# Side-chain swaps in a nanobody against a DUF4325 protein

The target was a DUF4325 domain-containing protein from Methanosarcinaceae.

Target sequence: MIDTVKIRVADSVGSGFCVASGDGQRIHEAIVGAFHINKKVKLSFSEVTDLTAAFLNAAIGQLYGKFSENFIREYLSVEDLSKEDLILFKKVVDRAKGYFKNPEPYRLAVQDVIGENDE

Starting nanobody, numbered sequentially along the chain: QVQLVESGGGLVQAGGSLRLSCAVSGRTDSIFQVGWFRQAPGKEREFVAGINLIFDKTYVADSAKGRFTISRDNAKNSVYLQMDSLKPEDTALYYCAALGTVGTDVERLLRAKGYWGQGTQVTVSS

Co-folded model of the target and the binder:
């Protein structure tokens, strides 16, 4: 059985205003730290009064650049989000999955190369 | 406010495959879990599979493990049930249900609070 760490987001940020990407980065680092010692993470949004995409992209979206979707699916869970915050959370996660799984062609194609026109 | 339409059912021989679709319309941004249930004549609806739309975590009933896979297509607001290695006992009316919240007892929450479709018939001949 793999241990689970509960992270209360408002406690880690120090307030219910979870709006800045810098505060999101602090949550991100806590999640990554737990993942590296093979612990699952349950994020609680109890007492969070304001939540933004900037915060969530930093805290959660970046995970999809470091860990597989399968790993995040098994190791991360969330609770205590309002319906509106769940809508925002889902949008951030969906965008991050698409972005890292299938990066924009132009950034990848700049490389070059001989034969990239094989069609 | 949310409507669900199942499709993809039909007649198939044992050992065959079918892919069911659940198209979700209306307030689709407010749906966070979707599940498939089935009901054979004279039996209760039983849970088959579910998916959490936040992290795409999936749940499959023991009777379907290894044979059925649930997935989603966010662009089409659709959830799919891929059914492989079908058996005559899989014959049933298959329903999708959608849930506007998240929680640990997905089956119970879907039964109590879910939005339900009309169902699509799957018939597996021997």
């Amino acid at each position: 059985m793999i241990d689970t760490v509960k992270i209360r987001v408002a406690d880690s940020v120090g307030s219910g205003f979870c709006v800045a990407s810098g505060d999101g980065q602090r949550i991100h680092e806590a999640i990554v730290g737990a993942f590296h010692i093979n612990k699952k993470v349950k994020l609680s949004f109890s007492e969070v009064t304001d939540l933004t995409a900037a915060f969530l992209n930093a805290a959660i979206g970046q995970l999809y650049g470091k860990f597989s979707e399968n790993f995040i699916r098994e190791y991360l869970s969330v609770e205590d989000l309002s319906k509106e915050d769940l809508i925002l959370f889902k949008k951030v996660v969906d965008r991050a999955k698409g972005y890292f799984k299938n990066p924009e062609p132009y950034r990848l194609a700049v490389q070059d190369v001989i034969g990239e026109n094989d069609e | 406010q949310v409507q669900l339409v199942e499709s993809g059912g039909g007649l198939v021989q044992a050992g065959g495959s079918l892919r069911l679709s659940c198209a979700v319309s209306g307030r689709t941004d407010s749906i966070f879990q979707v599940g498939w249930f089935r009901q054979a004549p004279g039996k209760e609806r039983e849970f088959v599979a579910g998916i959490n739309l936040i992290f795409d975590k999936t749940y499959v009933a023991d009777s379907a493990k290894g044979r059925f896979t649930i997935s989603r297509d966010n662009a089409k607001n659709s959830v799919y049930l891929q059914m492989d290695s079908l058996k005559p006992e899989d014959t049933a009316l298959y329903y999708c249900a959608a849930l506007g919240t998240v929680g640990t007892d997905v089956e119970r929450l879907l039964r109590a609070k879910g939005y339900w479709g009309q169902g699509t018939q799957v018939t597996v001949s021997s």

All structures, and every verdict on whether a swap helped binding, hurt it or left it alone, were computed rather than measured.

## CDR1 and CDR3 around target L86

The first variant made the swap F32→L in the binder's CDR1, and it ranked far worse than the starting design. F32 had rested against target L86, I87 and K90, whereas the leucine variant could not be placed reliably on the target. Leucine is also hydrophobic, so the size or flat shape of the ring probably mattered.

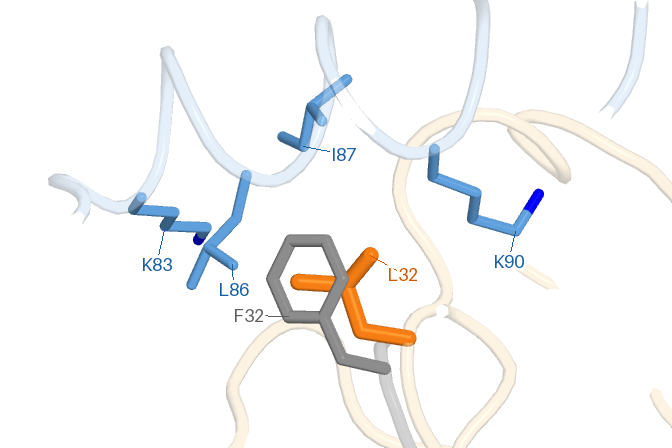
F32→L beside target K83, L86, I87 and K90, with the old side chain in gray, the new one in orange and target residues in blue. Here and below, any dashes link polar atoms that lie close in one sampled model; the text counts only contacts that most of the models share.

In CDR3, V102→T left predicted binding about the same. The valine had leaned on target L86, and threonine made no lasting contact. Elsewhere, binder I31 gained a backbone hydrogen bond to target K90, and binder F32 reached target K83, which may have offset the loss. The starting design remained the parent, the best design so far and the base for the next swap.

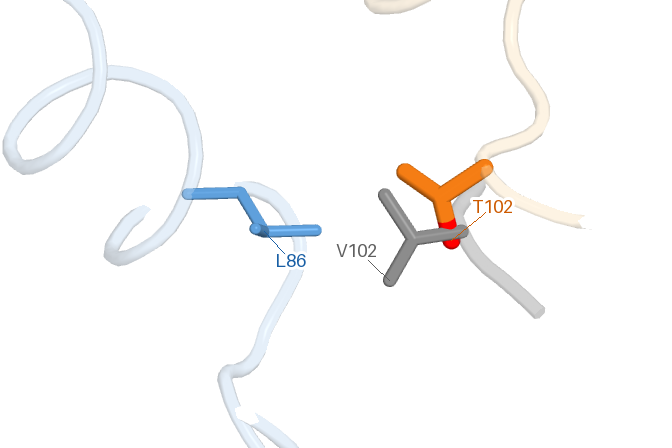
V102→T next to target L86.

F32→E, back in CDR1, was predicted to diminish binding sharply. The ring's contacts with target L86, I87 and K90 gave way to a complex with no trustworthy arrangement. A carboxylate might seem a good partner for lysine, but burying it beside leucine and isoleucine probably cost too much.

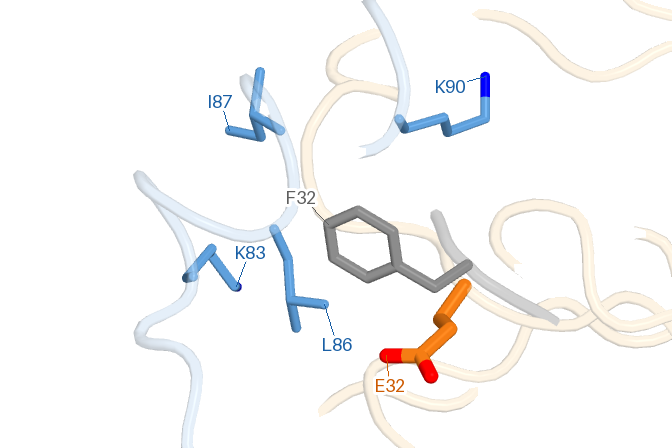
F32→E laid onto the parent's pose, with target K83, L86, I87 and K90.

## CDR2 beside target K90

The CDR2 swap L53→P gave a much poorer predicted binder. L53 had only grazed target K90, yet the variant had no dependable binding position. So slight a contact explains little, though proline restricts the backbone and may have distorted the loop.

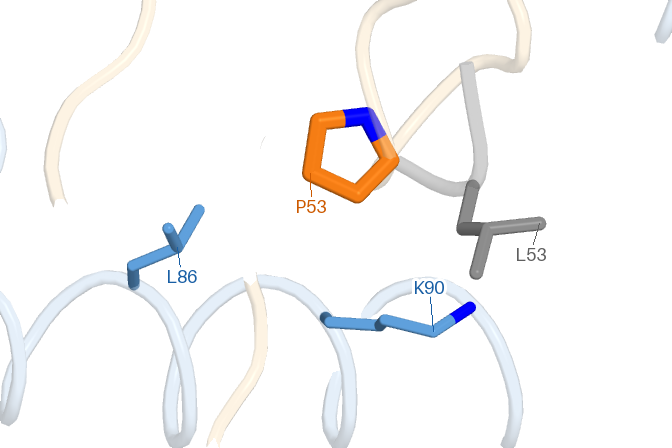
L53→P near target L86 and K90.

One position along, I54→T was computed to be highly unfavorable. The isoleucine had nestled against target F89 and K90, and with threonine the nanobody's placement became uncertain. An aromatic ring and the carbon stem of a lysine make a greasy surface, which a smaller, polar side chain probably covers poorly.

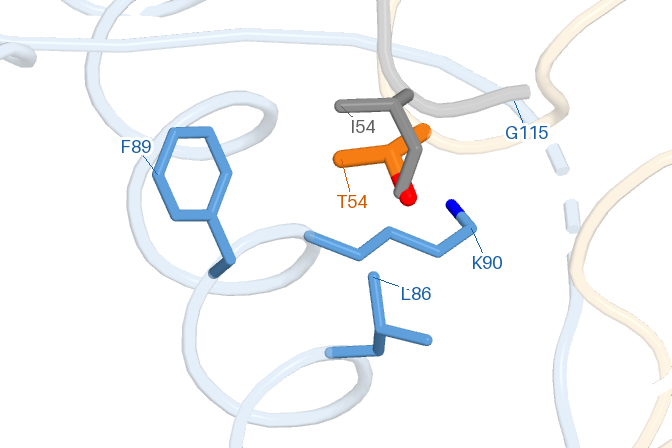
I54→T with target L86, F89, K90 and G115.

## CDR1 at target I87 and CDR2 at target F89

D29→E and S30→F came together in CDR1, and the variant ranked better. Position 29 brushed target I87 both before and after. At position 30, serine had hardly reached target K83 and I87, while phenylalanine lay against both. The added nonpolar contact is a plausible explanation, but neither swap was tried alone. Both were carried into the new parent.

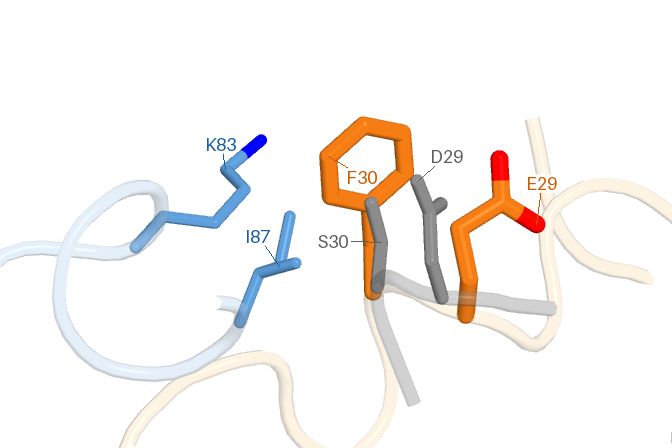
D29→E and S30→F beside target K83 and I87.

Pairing E29→N in CDR1 with F55→G in CDR2 had a strongly negative predicted effect. E29 had only skimmed target I87, but F55 had sat among target I72, L76, V78 and F89, with a backbone hydrogen bond to R73. No convincing complex emerged for the variant. Removing a ring from that hydrophobic pocket is the likelier cause, although the two swaps cannot be separated.

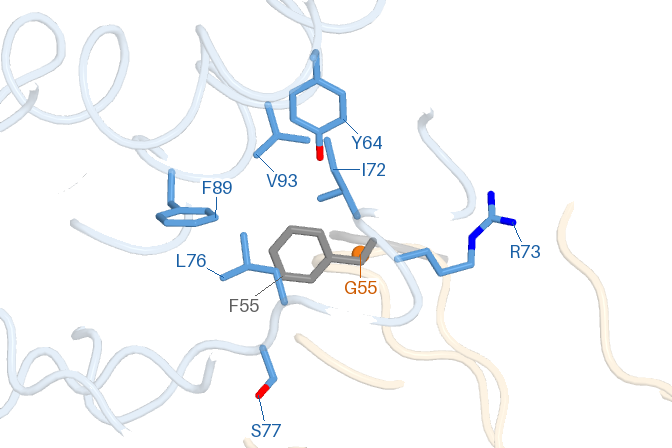
F55→G laid onto the parent's pose, with target residues including I72, R73, L76 and F89.

## The target's strands and the neighboring pocket

T104→D, in CDR3, was predicted to boost binding. Threonine had hydrogen-bonded to target K42 and E79, oppositely charged residues on the strands. Aspartate formed a salt bridge with K42, and that attraction apparently outweighed the repulsion from nearby E79. D104 joined the parent.

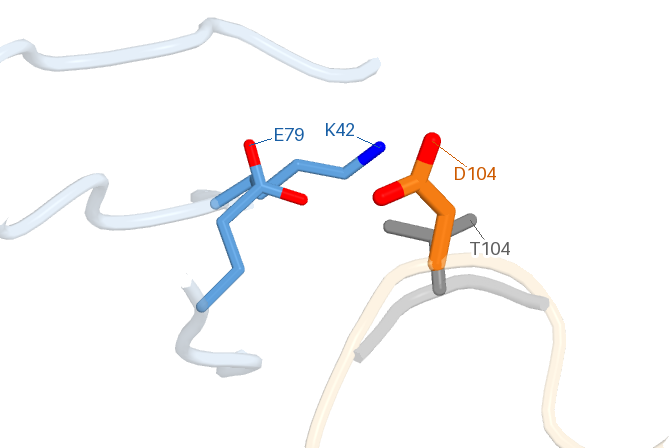
T104→D with target K42 and E79.

With F55→W in CDR2, the design ranked worse. Tryptophan kept the contacts with target R73, L76, V78 and F89 and made a backbone hydrogen bond to R73. Both it and binder I54 reached target V93, but the contact with target I72 was lost. The larger ring may have fitted the pocket less snugly, and phenylalanine stayed.

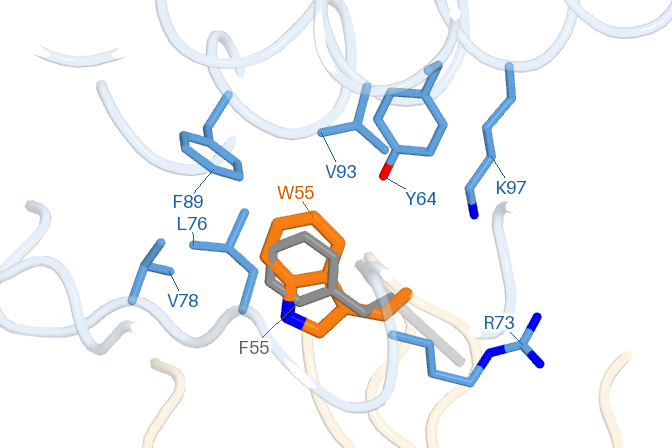
F55→W among target residues including R73, L76, V78, F89 and V93.

Reversing a CDR3 charge with D104→R produced a far poorer predicted binder. The salt bridge to target K42 was replaced by two positive charges close together, and arginine formed no compensating bridge to target E79. This suggests that K42 is the neighbor whose charge counts most here.

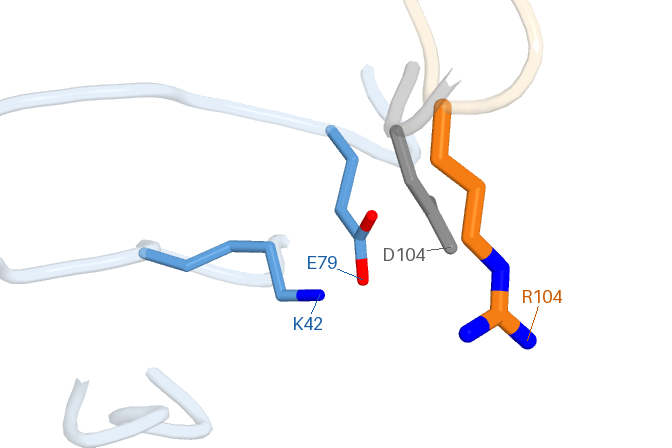
D104→R with target K42 and E79.

## The helix face at target K83

The predicted effect of F32→K in CDR1 was large and negative. Phenylalanine had covered target L86, I87 and K90, but the lysine variant found no reliable seat. Repulsion from the target's lysines may have contributed. Since leucine and glutamate also fared badly, the simpler inference is that this site depends on the ring.

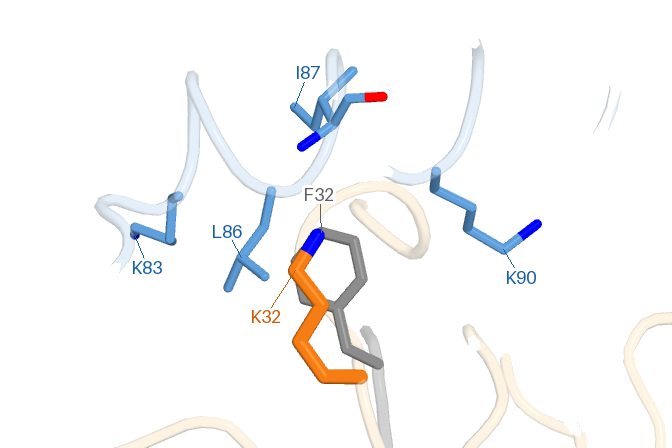
F32→K laid onto the parent's pose, with target K83, L86, I87 and K90.

G100→Q in CDR3 was computed to be favorable. Glycine had been at the edge of contact with target K83 and L86. Glutamine settled against K83, and binder F32 now touched that lysine too. The new side chain probably filled spare room at the interface, and Q100 became part of the parent.

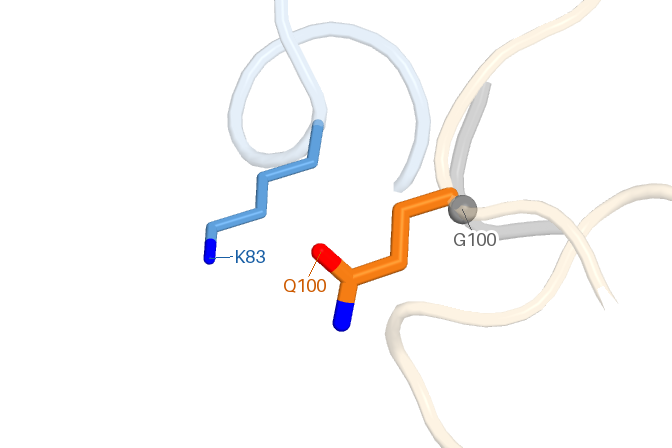
G100→Q beside target K83.

## CDR3 along target S77 to E79

The variant carrying V102→H ranked far worse. Like valine in this parent, histidine touched target V78 and L86, and it added a hydrogen bond to the V78 backbone. Meanwhile binder F55 gained target S77, and binder F32 lost target K83. These contacts do not readily explain so large a drop. Given that threonine was tolerated earlier, the site may have room only for something near valine's size.

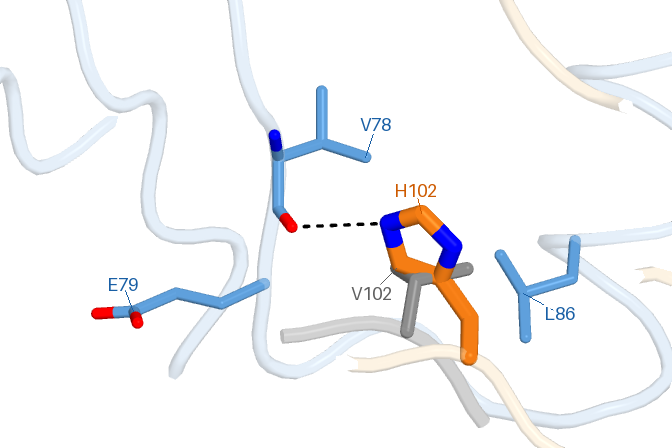
V102→H with target V78, E79 and L86.

D104→E was predicted to diminish binding. Aspartate had held a salt bridge to target K42 and, in this parent, a hydrogen bond to target S77. Glutamate made no consistent contact, and a new salt bridge from binder R108 to target D80 did not make up the difference. With the charge unchanged, the extra carbon probably put the carboxylate out of position.

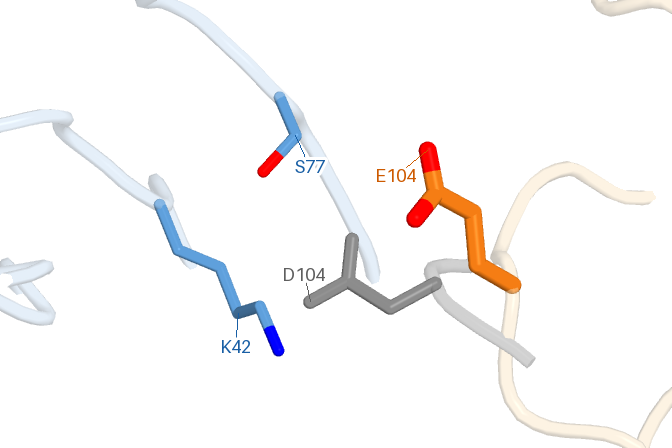
D104→E near target K42 and S77.

Next door, G103→R was computed to be unfavorable. Glycine had scarcely met target V78, while arginine formed a salt bridge with target E79. The contacts alone do not account for the result. The loop may need glycine's backbone freedom, and a salt bridge near water often earns little.

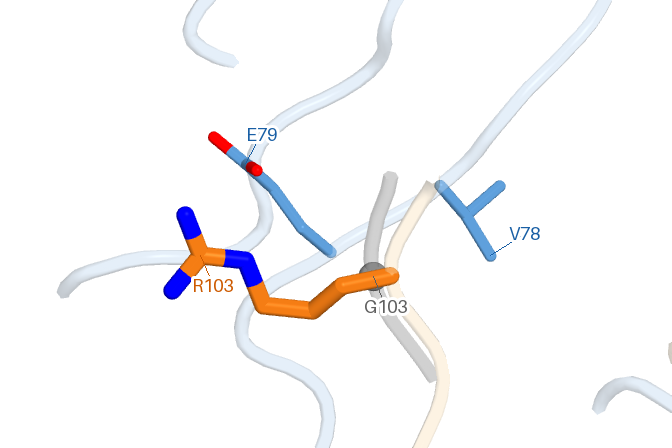
G103→R beside target V78 and E79.

## Around the target's lysines

L53→T in CDR2 made for a much poorer predicted binder. Where leucine had lightly touched target K90, threonine made a backbone hydrogen bond to it, and binder K57 and R108 gained polar contacts too. However, binder F32 lost target K90, and binder F55 lost both target I72 and its hydrogen bond to target R73. Together with the proline result, this suggests that L53 helps hold the aromatic residues in place.

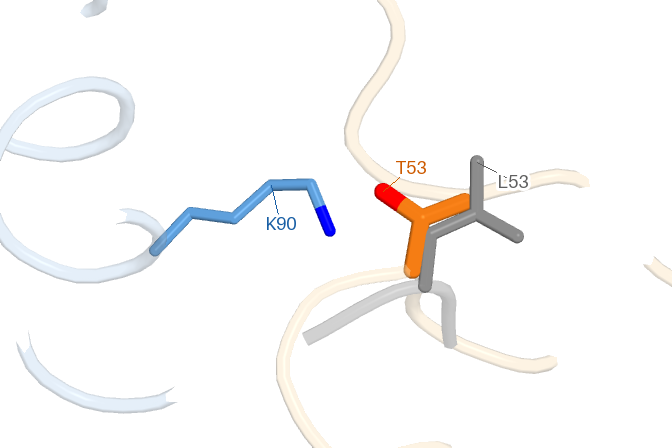
L53→T next to target K90.

In CDR1, F30→Q had a strongly negative predicted effect. Glutamine still lay against target K83 and I87 and added a hydrogen bond to K83, but binder F32 lost that lysine and binder V102 lost target V78. A broad, rigid ring probably suits this surface better than a flexible amide. That supports a role for F30 in the earlier paired gain.

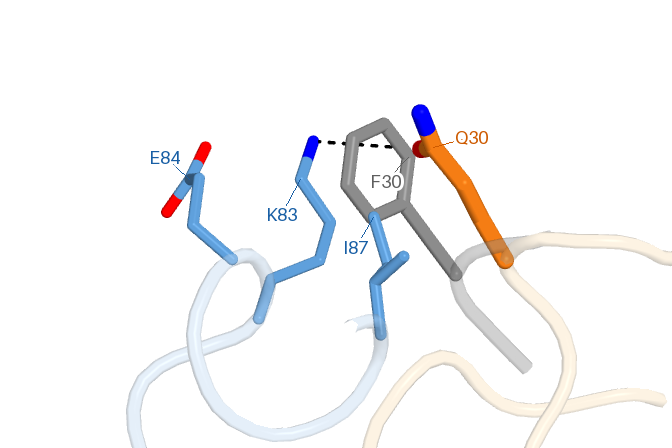
F30→Q with target K83, E84 and I87.

D56→T in CDR2 was combined with D104→N in CDR3, and the pair ranked worse than the parent. T56 kept the backbone hydrogen bond to target R73 but lost the salt bridge to target K97. N104 gave up the bonds to target K42 and S77, retaining only faint contact with K42 and E79. Each swap removed a lysine's partner, so either or both could be responsible.

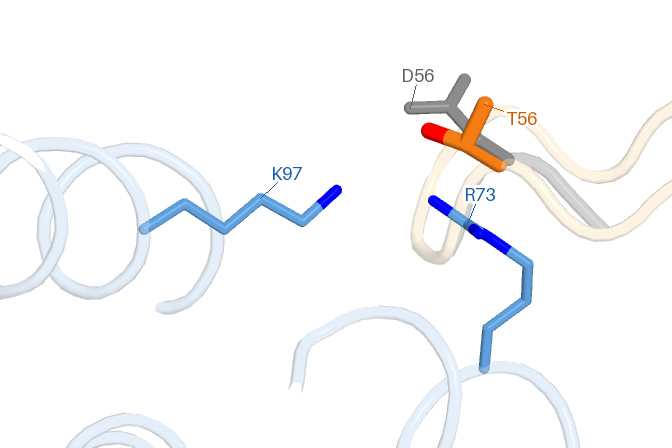
D56→T with target R73 and K97.

## The interface as a whole

The best design carried D29→E, S30→F, G100→Q and T104→D. It ranked far better than the start, and its interface was predicted with confidence.

Final sequence: QVQLVESGGGLVQAGGSLRLSCAVSGRTEFIFQVGWFRQAPGKEREFVAGINLIFDKTYVADSAKGRFTISRDNAKNSVYLQMDSLKPEDTALYYCAALQTVGDDVERLLRAKGYWGQGTQVTVSS

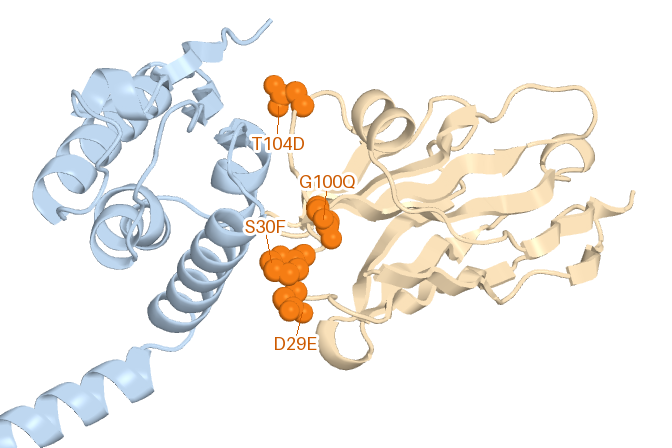
The final complex, with the target in pale blue, the binder in pale orange and side chains that differ from the start as orange spheres.

The predictions favor a hydrophobic core built on phenylalanines. Binder F30 covers target K83 and I87, F32 extends that cover to L86 and K90, and F55 fills the pocket of target I72, L76, V78 and F89. Beside them, the favored choices are isoleucine at 54, against target F89 and K90, and leucine at 53, probably as a support.

Around that core, the predictions favor glutamine at 100 against target K83, a compact side chain at 102, glycine at 103 and a short acid, aspartate, at 104 facing target K42. Binder D56 pairs similarly with target K97, though its contribution was never isolated.

They argue against shrinking the core residues or making them polar, adding bulk at 55 or 102, and placing a positive charge near target K42. A new hydrogen bond or salt bridge was no guarantee of better predicted binding, especially when existing nonpolar contacts were lost along the way.